# Editing a nanobody against a plasmid stabilization system protein

The target is a bacterial plasmid stabilization system protein.

Target sequence: MYKIEVTKAFQEDIGRLDRKVARLVLDKAEWIAEHPEAARFPLRHMPEDLRGLHKYRAGDYRMFFWIAHERQHMVLYRVLHRSEAYRQLGL

Starting nanobody, numbered sequentially rather than by an antibody scheme: QVQLQESGGGLVQAGGSLRLSCAASGSISSYKFTTWYRQAPGKQREWVATMYPLNITTYASSVEGRFTLSRDNAKNTVYLQMNSLKPEDTAVYYCNLERGRRNYWGQGTQVTVSS

In silico complex, binder last:
Amino acid sequence: MYKIEVTKAFQEDIGRLDRKVARLVLDKAEWIAEHPEAARFPLRHMPEDLRGLHKYRAGDYRMFFWIAHERQHMVLYRVLHRSEAYRQLGL
Amino acid sequence: QVQLQESGGGLVQAGGSLRLSCAASGSISSYKFTTWYRQAPGKQREWVATMYPLNITTYASSVEGRFTLSRDNAKNTVYLQMNSLKPEDTAVYYCNLERGRRNYWGQGTQVTVSS
Repeated sequence: MYKIEVTKAFQEDIGRLDRKVARLVLDKAEWIAEHPEAARFPLRHMPEDLRGLHKYRAGDYRMFFWIAHERQHMVLYRVLHRSEAYRQLGL
Repeated sequence: QVQLQESGGGLVQAGGSLRLSCAASGSISSYKFTTWYRQAPGKQREWVATMYPLNITTYASSVEGRFTLSRDNAKNTVYLQMNSLKPEDTAVYYCNLERGRRNYWGQGTQVTVSS
């Protein structure tokens, strides 16, 4: 199982979610950490600052993260409502 | 083709400081994660610190508060500022760059901390 690390931005995002949604997101993150090969391709056409970023659907929300395979870590960057993801990340 | 060159190692007294550099060269449109590892004689390689995109940094508990990552994008270089050095920090320090499942390694730079 990859070790999960969270950014300050993710901590702020998750803190705004209601408890059930936050639990769903964290359960999905744990599942990906147990099955890192299931994080398929990173998002295409990202700015250099967000290169390699992955997206995963959790209900109406999208979880954004990096996977560092060499050190076996998963880094949670953001969790945003699908409508907000475009506005904040250009997705 | 990405080439990494570590520098900045040397001999220093306990309590002293060193700054390691990991310079990337070659035509690279993106690079994702820069990681420092270290390996002391007779021990397994140990993770030290990682620089992620957006200057997000993480550190091993053994170095947190003493070591600091920074970046100079114009020089394609990541720095590891090592303060309050201890004899147990003695090791060969290796820089790793992970880009799209590819890994690039430098040859390492020796850091020796005398008591």

Every structure and outcome here is a computed prediction, and no binding has been measured.

## CDR2 and its neighbours

The first mutant combines L54E in the nanobody's CDR2 with N96D in CDR3. The starting design has no reliable placement on the target, so neither old residue has assignable contacts. The pair scores below the start, which remains the parent, meaning the best design so far. The mutant is not reliably placed either, leaving no contacts to explain the drop.

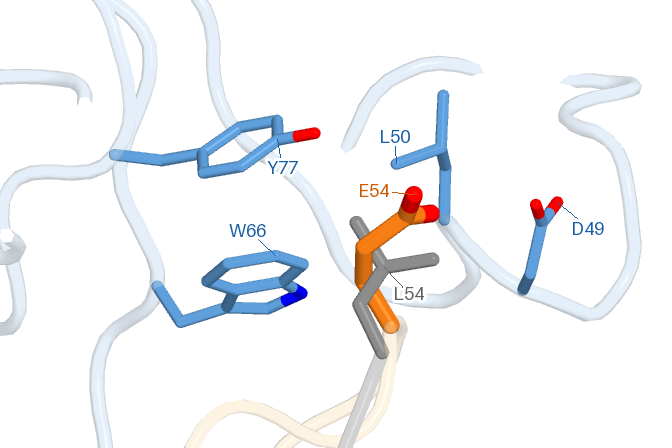
L54E near target D49, L50, W66 and Y77, with the old side chain gray, the new one orange and target residues blue. Each close-up shows one of several predicted models, with close polar atoms joined by dashes; some don't hold up in repeat predictions, and the text doesn't count them.

L54A changes the same unplaced leucine on its own. It scores far above the parent and replaces it. A defined pose appears, with A54 resting on target Y77 and making a main-chain hydrogen bond to the backbone of target D49. The smaller side chain probably lets the two backbones approach.

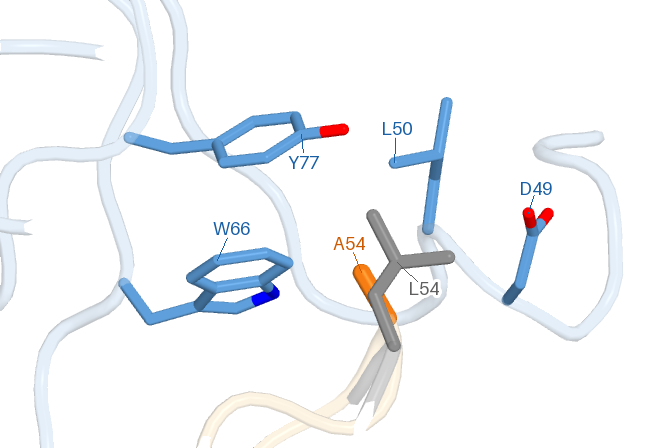
L54A with target D49, L50, W66 and Y77.

In CDR1, F33I replaces a ring that lies against target W66, I67 and A68. This mutant scores above the parent, and I33 is carried forward with A54. Isoleucine keeps only the A68 contact, while binder Y52 now meets target W66. Removing the ring may give that tyrosine room to settle.

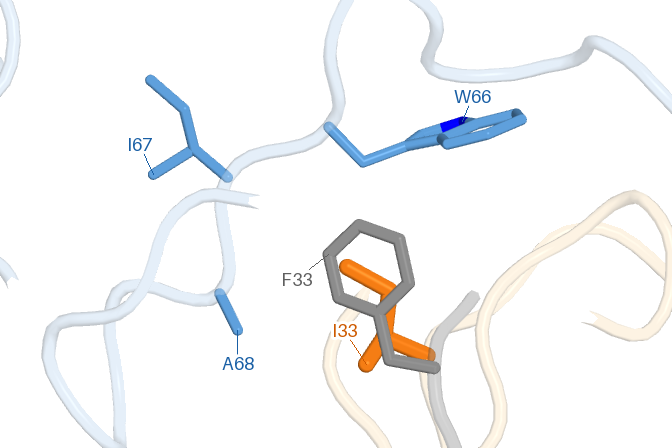
F33I beside target W66, I67 and A68.

I56S alters a CDR2 residue that leans on target T7. The result scores below the parent. Serine only grazes target T7 and Y77. Binder T58 gains a hydrogen bond to target E5, but binder T50 loses its bond to target R71, and binder Y52 leaves target A68. The isoleucine's bulk likely helps seat the whole loop.

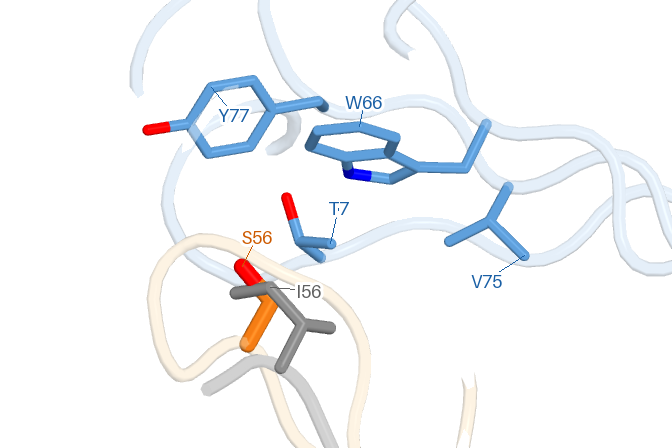
I56S with target T7, W66, V75 and Y77.

## Around target H69, E70 and R71

N96T and E98N come together in CDR3. Binder N96 just brushes target E70, whereas binder E98 lies on target A68 and H69 and hydrogen-bonds to the backbone of H69 and E70. The double mutant scores below the parent. T96 has no lasting contact, and N98 only skims the target. Target E70 gains packing and a hydrogen bond from binder Y37 but loses binder W105. The missing backbone bonds are a plausible cost, though the edits are not separated.

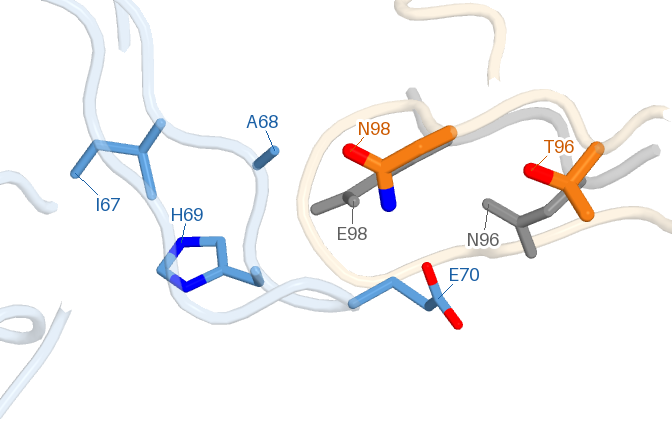
N96T and E98N near target I67, A68, H69 and E70.

Y52M replaces a CDR2 tyrosine that covers target W66, A68 and V75 and hydrogen-bonds to target R71. It scores far below the parent. Methionine still reaches W66 and V75 but gives up A68 and the hydrogen bond. Binder Y37 now touches target E70 and binder T58 bonds to target R71, apparently too little to replace a ring and hydroxyl working together.

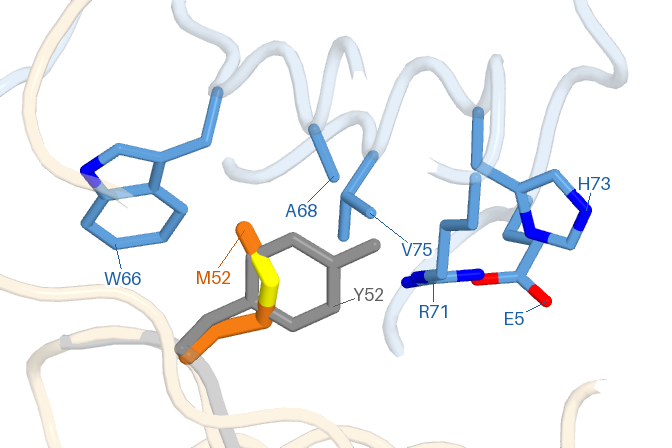
Y52M among target W66, A68, R71 and V75.

Binder T35, in CDR1, has only a glancing contact with target R71. The T35K mutant scores far below the parent. Lysine lies against target E70 and R71 and forms a salt bridge with E70, which also gains a hydrogen bond from binder Y37. However, binder T50 loses its bond to R71 and binder W105 comes off E70. The long, positive side chain seems to disrupt more than its salt bridge repays.

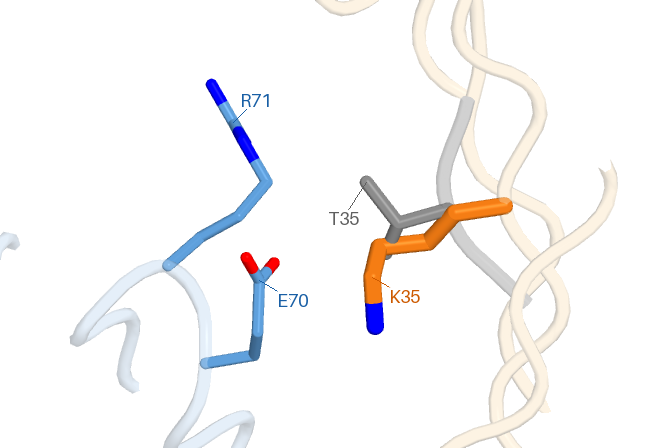
T35K beside target E70 and R71.

E98M changes only the CDR3 glutamate that sits on target A68 and H69 and bonds to the H69 and E70 backbone. This scores below the parent. Methionine preserves the packing but not the hydrogen bonds, which suggests that the carboxylate matters as an acceptor for backbone NH groups.

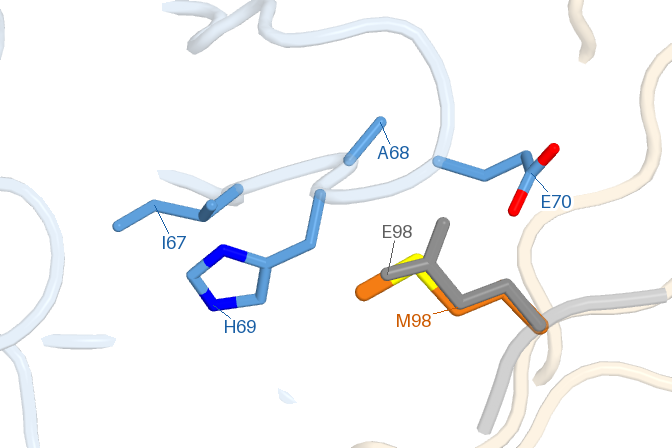
E98M with target I67, A68, H69 and E70.

## Along the target strand from W66 to A68

P53V replaces the CDR2 proline resting against target W66. The mutant scores far below the parent, and its position on the target becomes uncertain. Proline restricts the backbone, so it may hold this loop in a shape that fits.

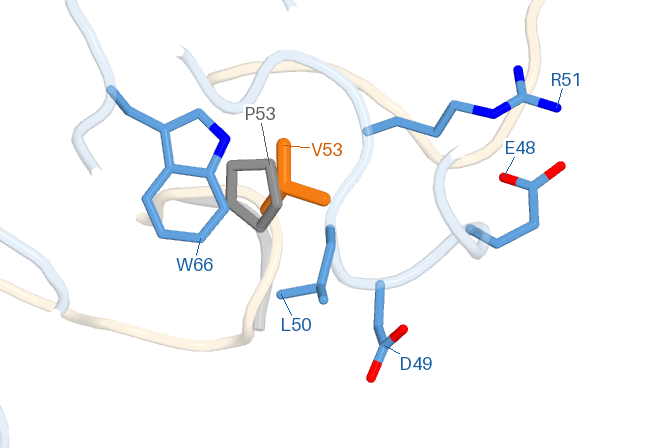
P53V near target E48, D49, R51 and W66.

P53Y puts an aromatic side chain at that same contact with target W66. It too scores far below the parent, with no dependable pose. That two such different replacements fail points toward a need for proline's own geometry, although there are no contacts to confirm it.

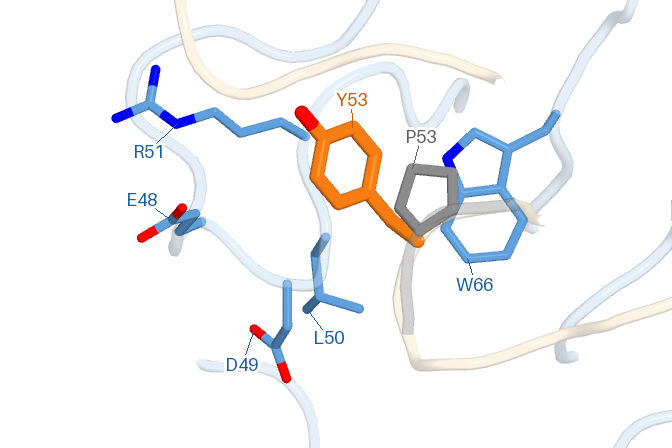
P53Y near target E48, D49, R51 and W66.

The next mutant pairs I33T with G100S. Binder I33 touches target A68, and binder G100, in CDR3, grazes target H69. Together the edits score below the parent. Neither new residue keeps a consistent contact. Threonine may be too small and polar to cover A68, but losing glycine's flexibility could also contribute.

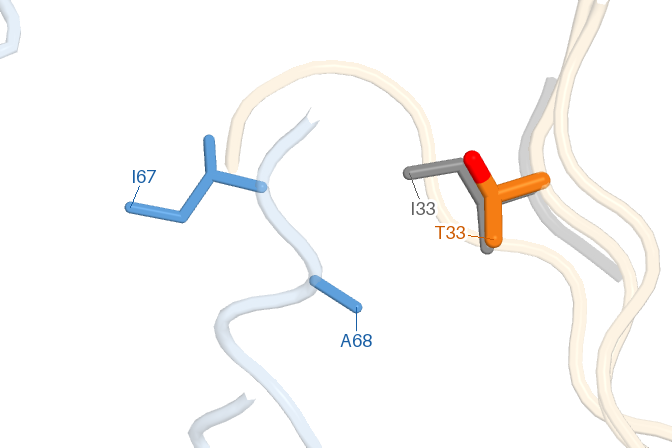
I33T beside target I67 and A68.

Y52N returns to the tyrosine that spans target W66, A68 and V75 and bonds to target R71. It scores far below the parent, and the nanobody no longer docks convincingly. Asparagine can form hydrogen bonds, but presumably lacks the reach and nonpolar surface this patch needs.

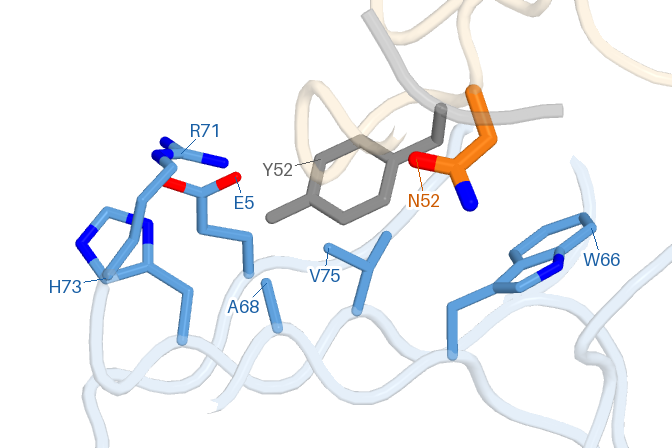
Y52N among target W66, A68, R71 and V75.

I33Y and E98S change two binder residues that touch target A68, with E98 also lying on target H69 and bonding to the H69 and E70 backbone. The combination scores far below the parent. No trustworthy pose remains. A ring at 33 may crowd the site while serine falls short of the backbone, but the blame cannot be divided.

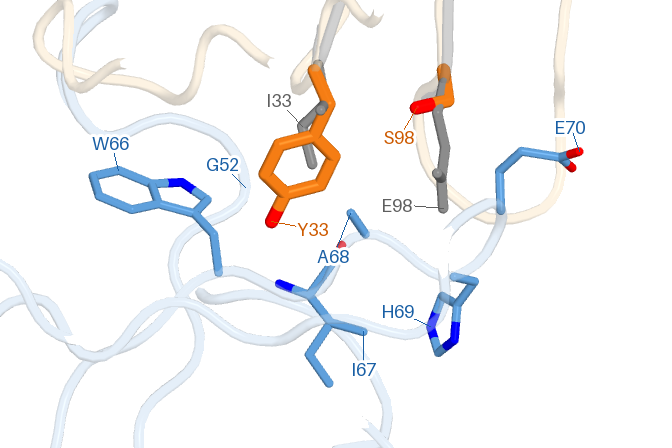
I33Y and E98S, laid onto the parent's pose, with target W66, A68, H69 and E70.

## Target E48, R71 and their surroundings

I28K and Y31T both lie in CDR1. Binder I28 has no regular partner, and binder Y31 rests on target R51 and G52. This mutant scores above the parent, so both edits join A54 and I33. K28 forms a salt bridge with target E48, and T31 fits against target E48 and R51. Binder P53 also picks up target D49, and binder T58 hydrogen-bonds to target R71. A positive charge plausibly suits this acidic stretch, though neither edit is tested alone.

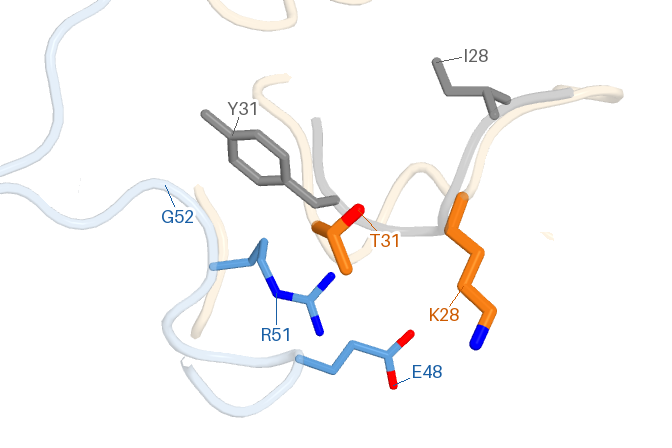
I28K and Y31T with target E48, R51 and G52.

In the new parent, binder Y52 still contacts target W66, A68 and V75 and bonds to target R71. Y52W scores far below it. Tryptophan keeps that packing and adds target I67, H73 and M74, while binder I56 reaches target W66. Yet R71 loses its hydrogen bonds from binder positions 52 and 58, and binder P53 leaves target D49. As with methionine, nonpolar contact appears unable to stand in for tyrosine's fit and hydroxyl.

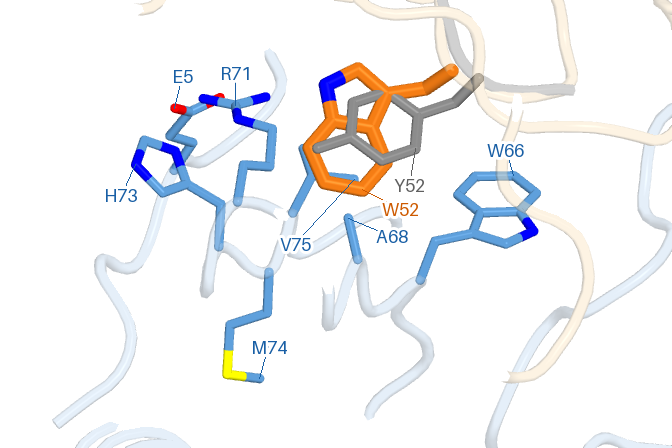
Y52W among target W66, A68, R71, H73, M74 and V75.

T58E replaces the CDR2 threonine that touches target E5 and hydrogen-bonds to target R71. The mutant scores far below the parent. Glutamate makes a salt bridge with R71 but brings its negative charge close to E5. Binder A54 gains contact with target Y77, while binder K28, Y52 and P53 lose target E48, W66 and D49, respectively. Repulsion from E5 may shift the whole nanobody.

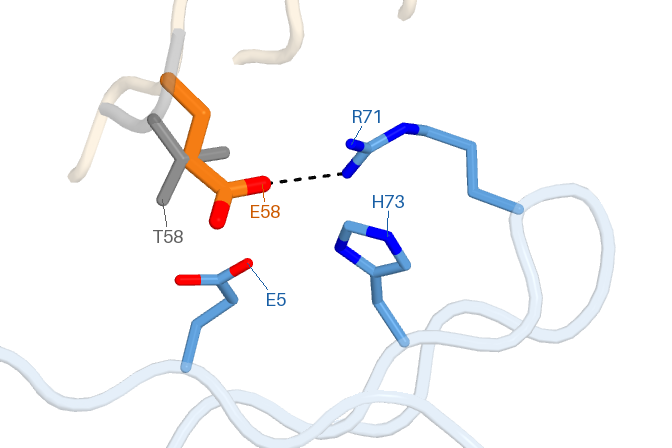
T58E beside target E5, R71 and H73.

E98K and G100E rearrange the charges in CDR3. Binder E98 lies along target A68, H69 and E70, bonding to the backbone of the latter two, and binder G100 brushes H69. The pair scores far below the parent and has no well-defined pose. Lysine's side chain cannot accept those hydrogen bonds, which is a likely cost, though G100E may add its own.

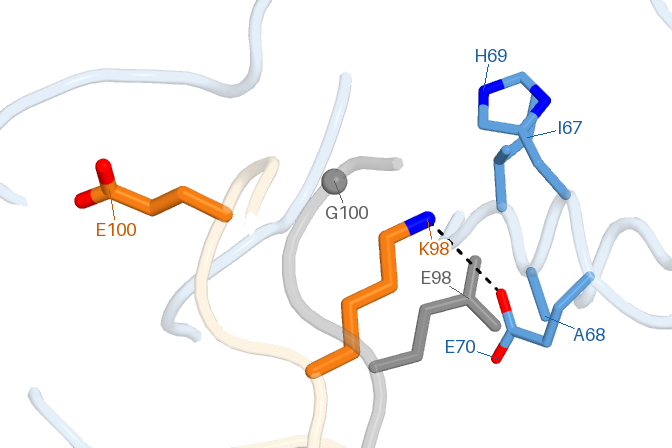
E98K and G100E near target I67, A68, H69 and E70.

## The interface as a whole

The best design carries I28K, Y31T, F33I and L54A. It scores far above the start and has a confidently predicted interface.

Its sequence: QVQLQESGGGLVQAGGSLRLSCAASGSKSSTKITTWYRQAPGKQREWVATMYPANITTYASSVEGRFTLSRDNAKNTVYLQMNSLKPEDTAVYYCNLERGRRNYWGQGTQVTVSS

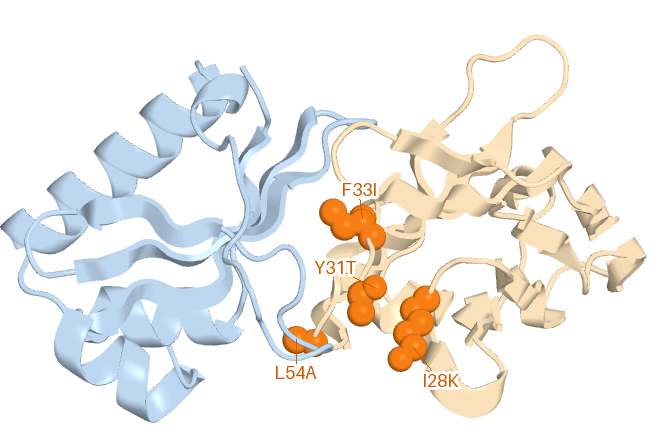
The whole final complex, with the target pale blue, the nanobody pale orange and side chains that differ from the start as orange spheres.

The predictions favor a binder built around a closely fitted CDR2. Tyrosine at 52 covers target W66, A68 and V75 while bonding to target R71, as binder T50 and T58 also do. Proline is preferred at 53, a small alanine at 54 where the backbone meets target D49, and a hydrophobic isoleucine at 56 against target T7 and Y77.

In CDR1 they favor a medium-sized aliphatic residue at 33 over target A68, and the K28 and T31 pair beside target E48. In CDR3 they favor glutamate at 98 to hold the backbone of target H69 and E70, with binder N103 and framework W105 also against E70.

The changes to avoid are replacing binder Y52 or P53, shrinking I56 to serine, removing the carboxylate at 98, and placing lysine at 35 or an acid at 58. In these predictions, an added salt bridge or broader packing does not pay when the existing hydrogen bonds to target R71 or the neighbouring contacts are lost.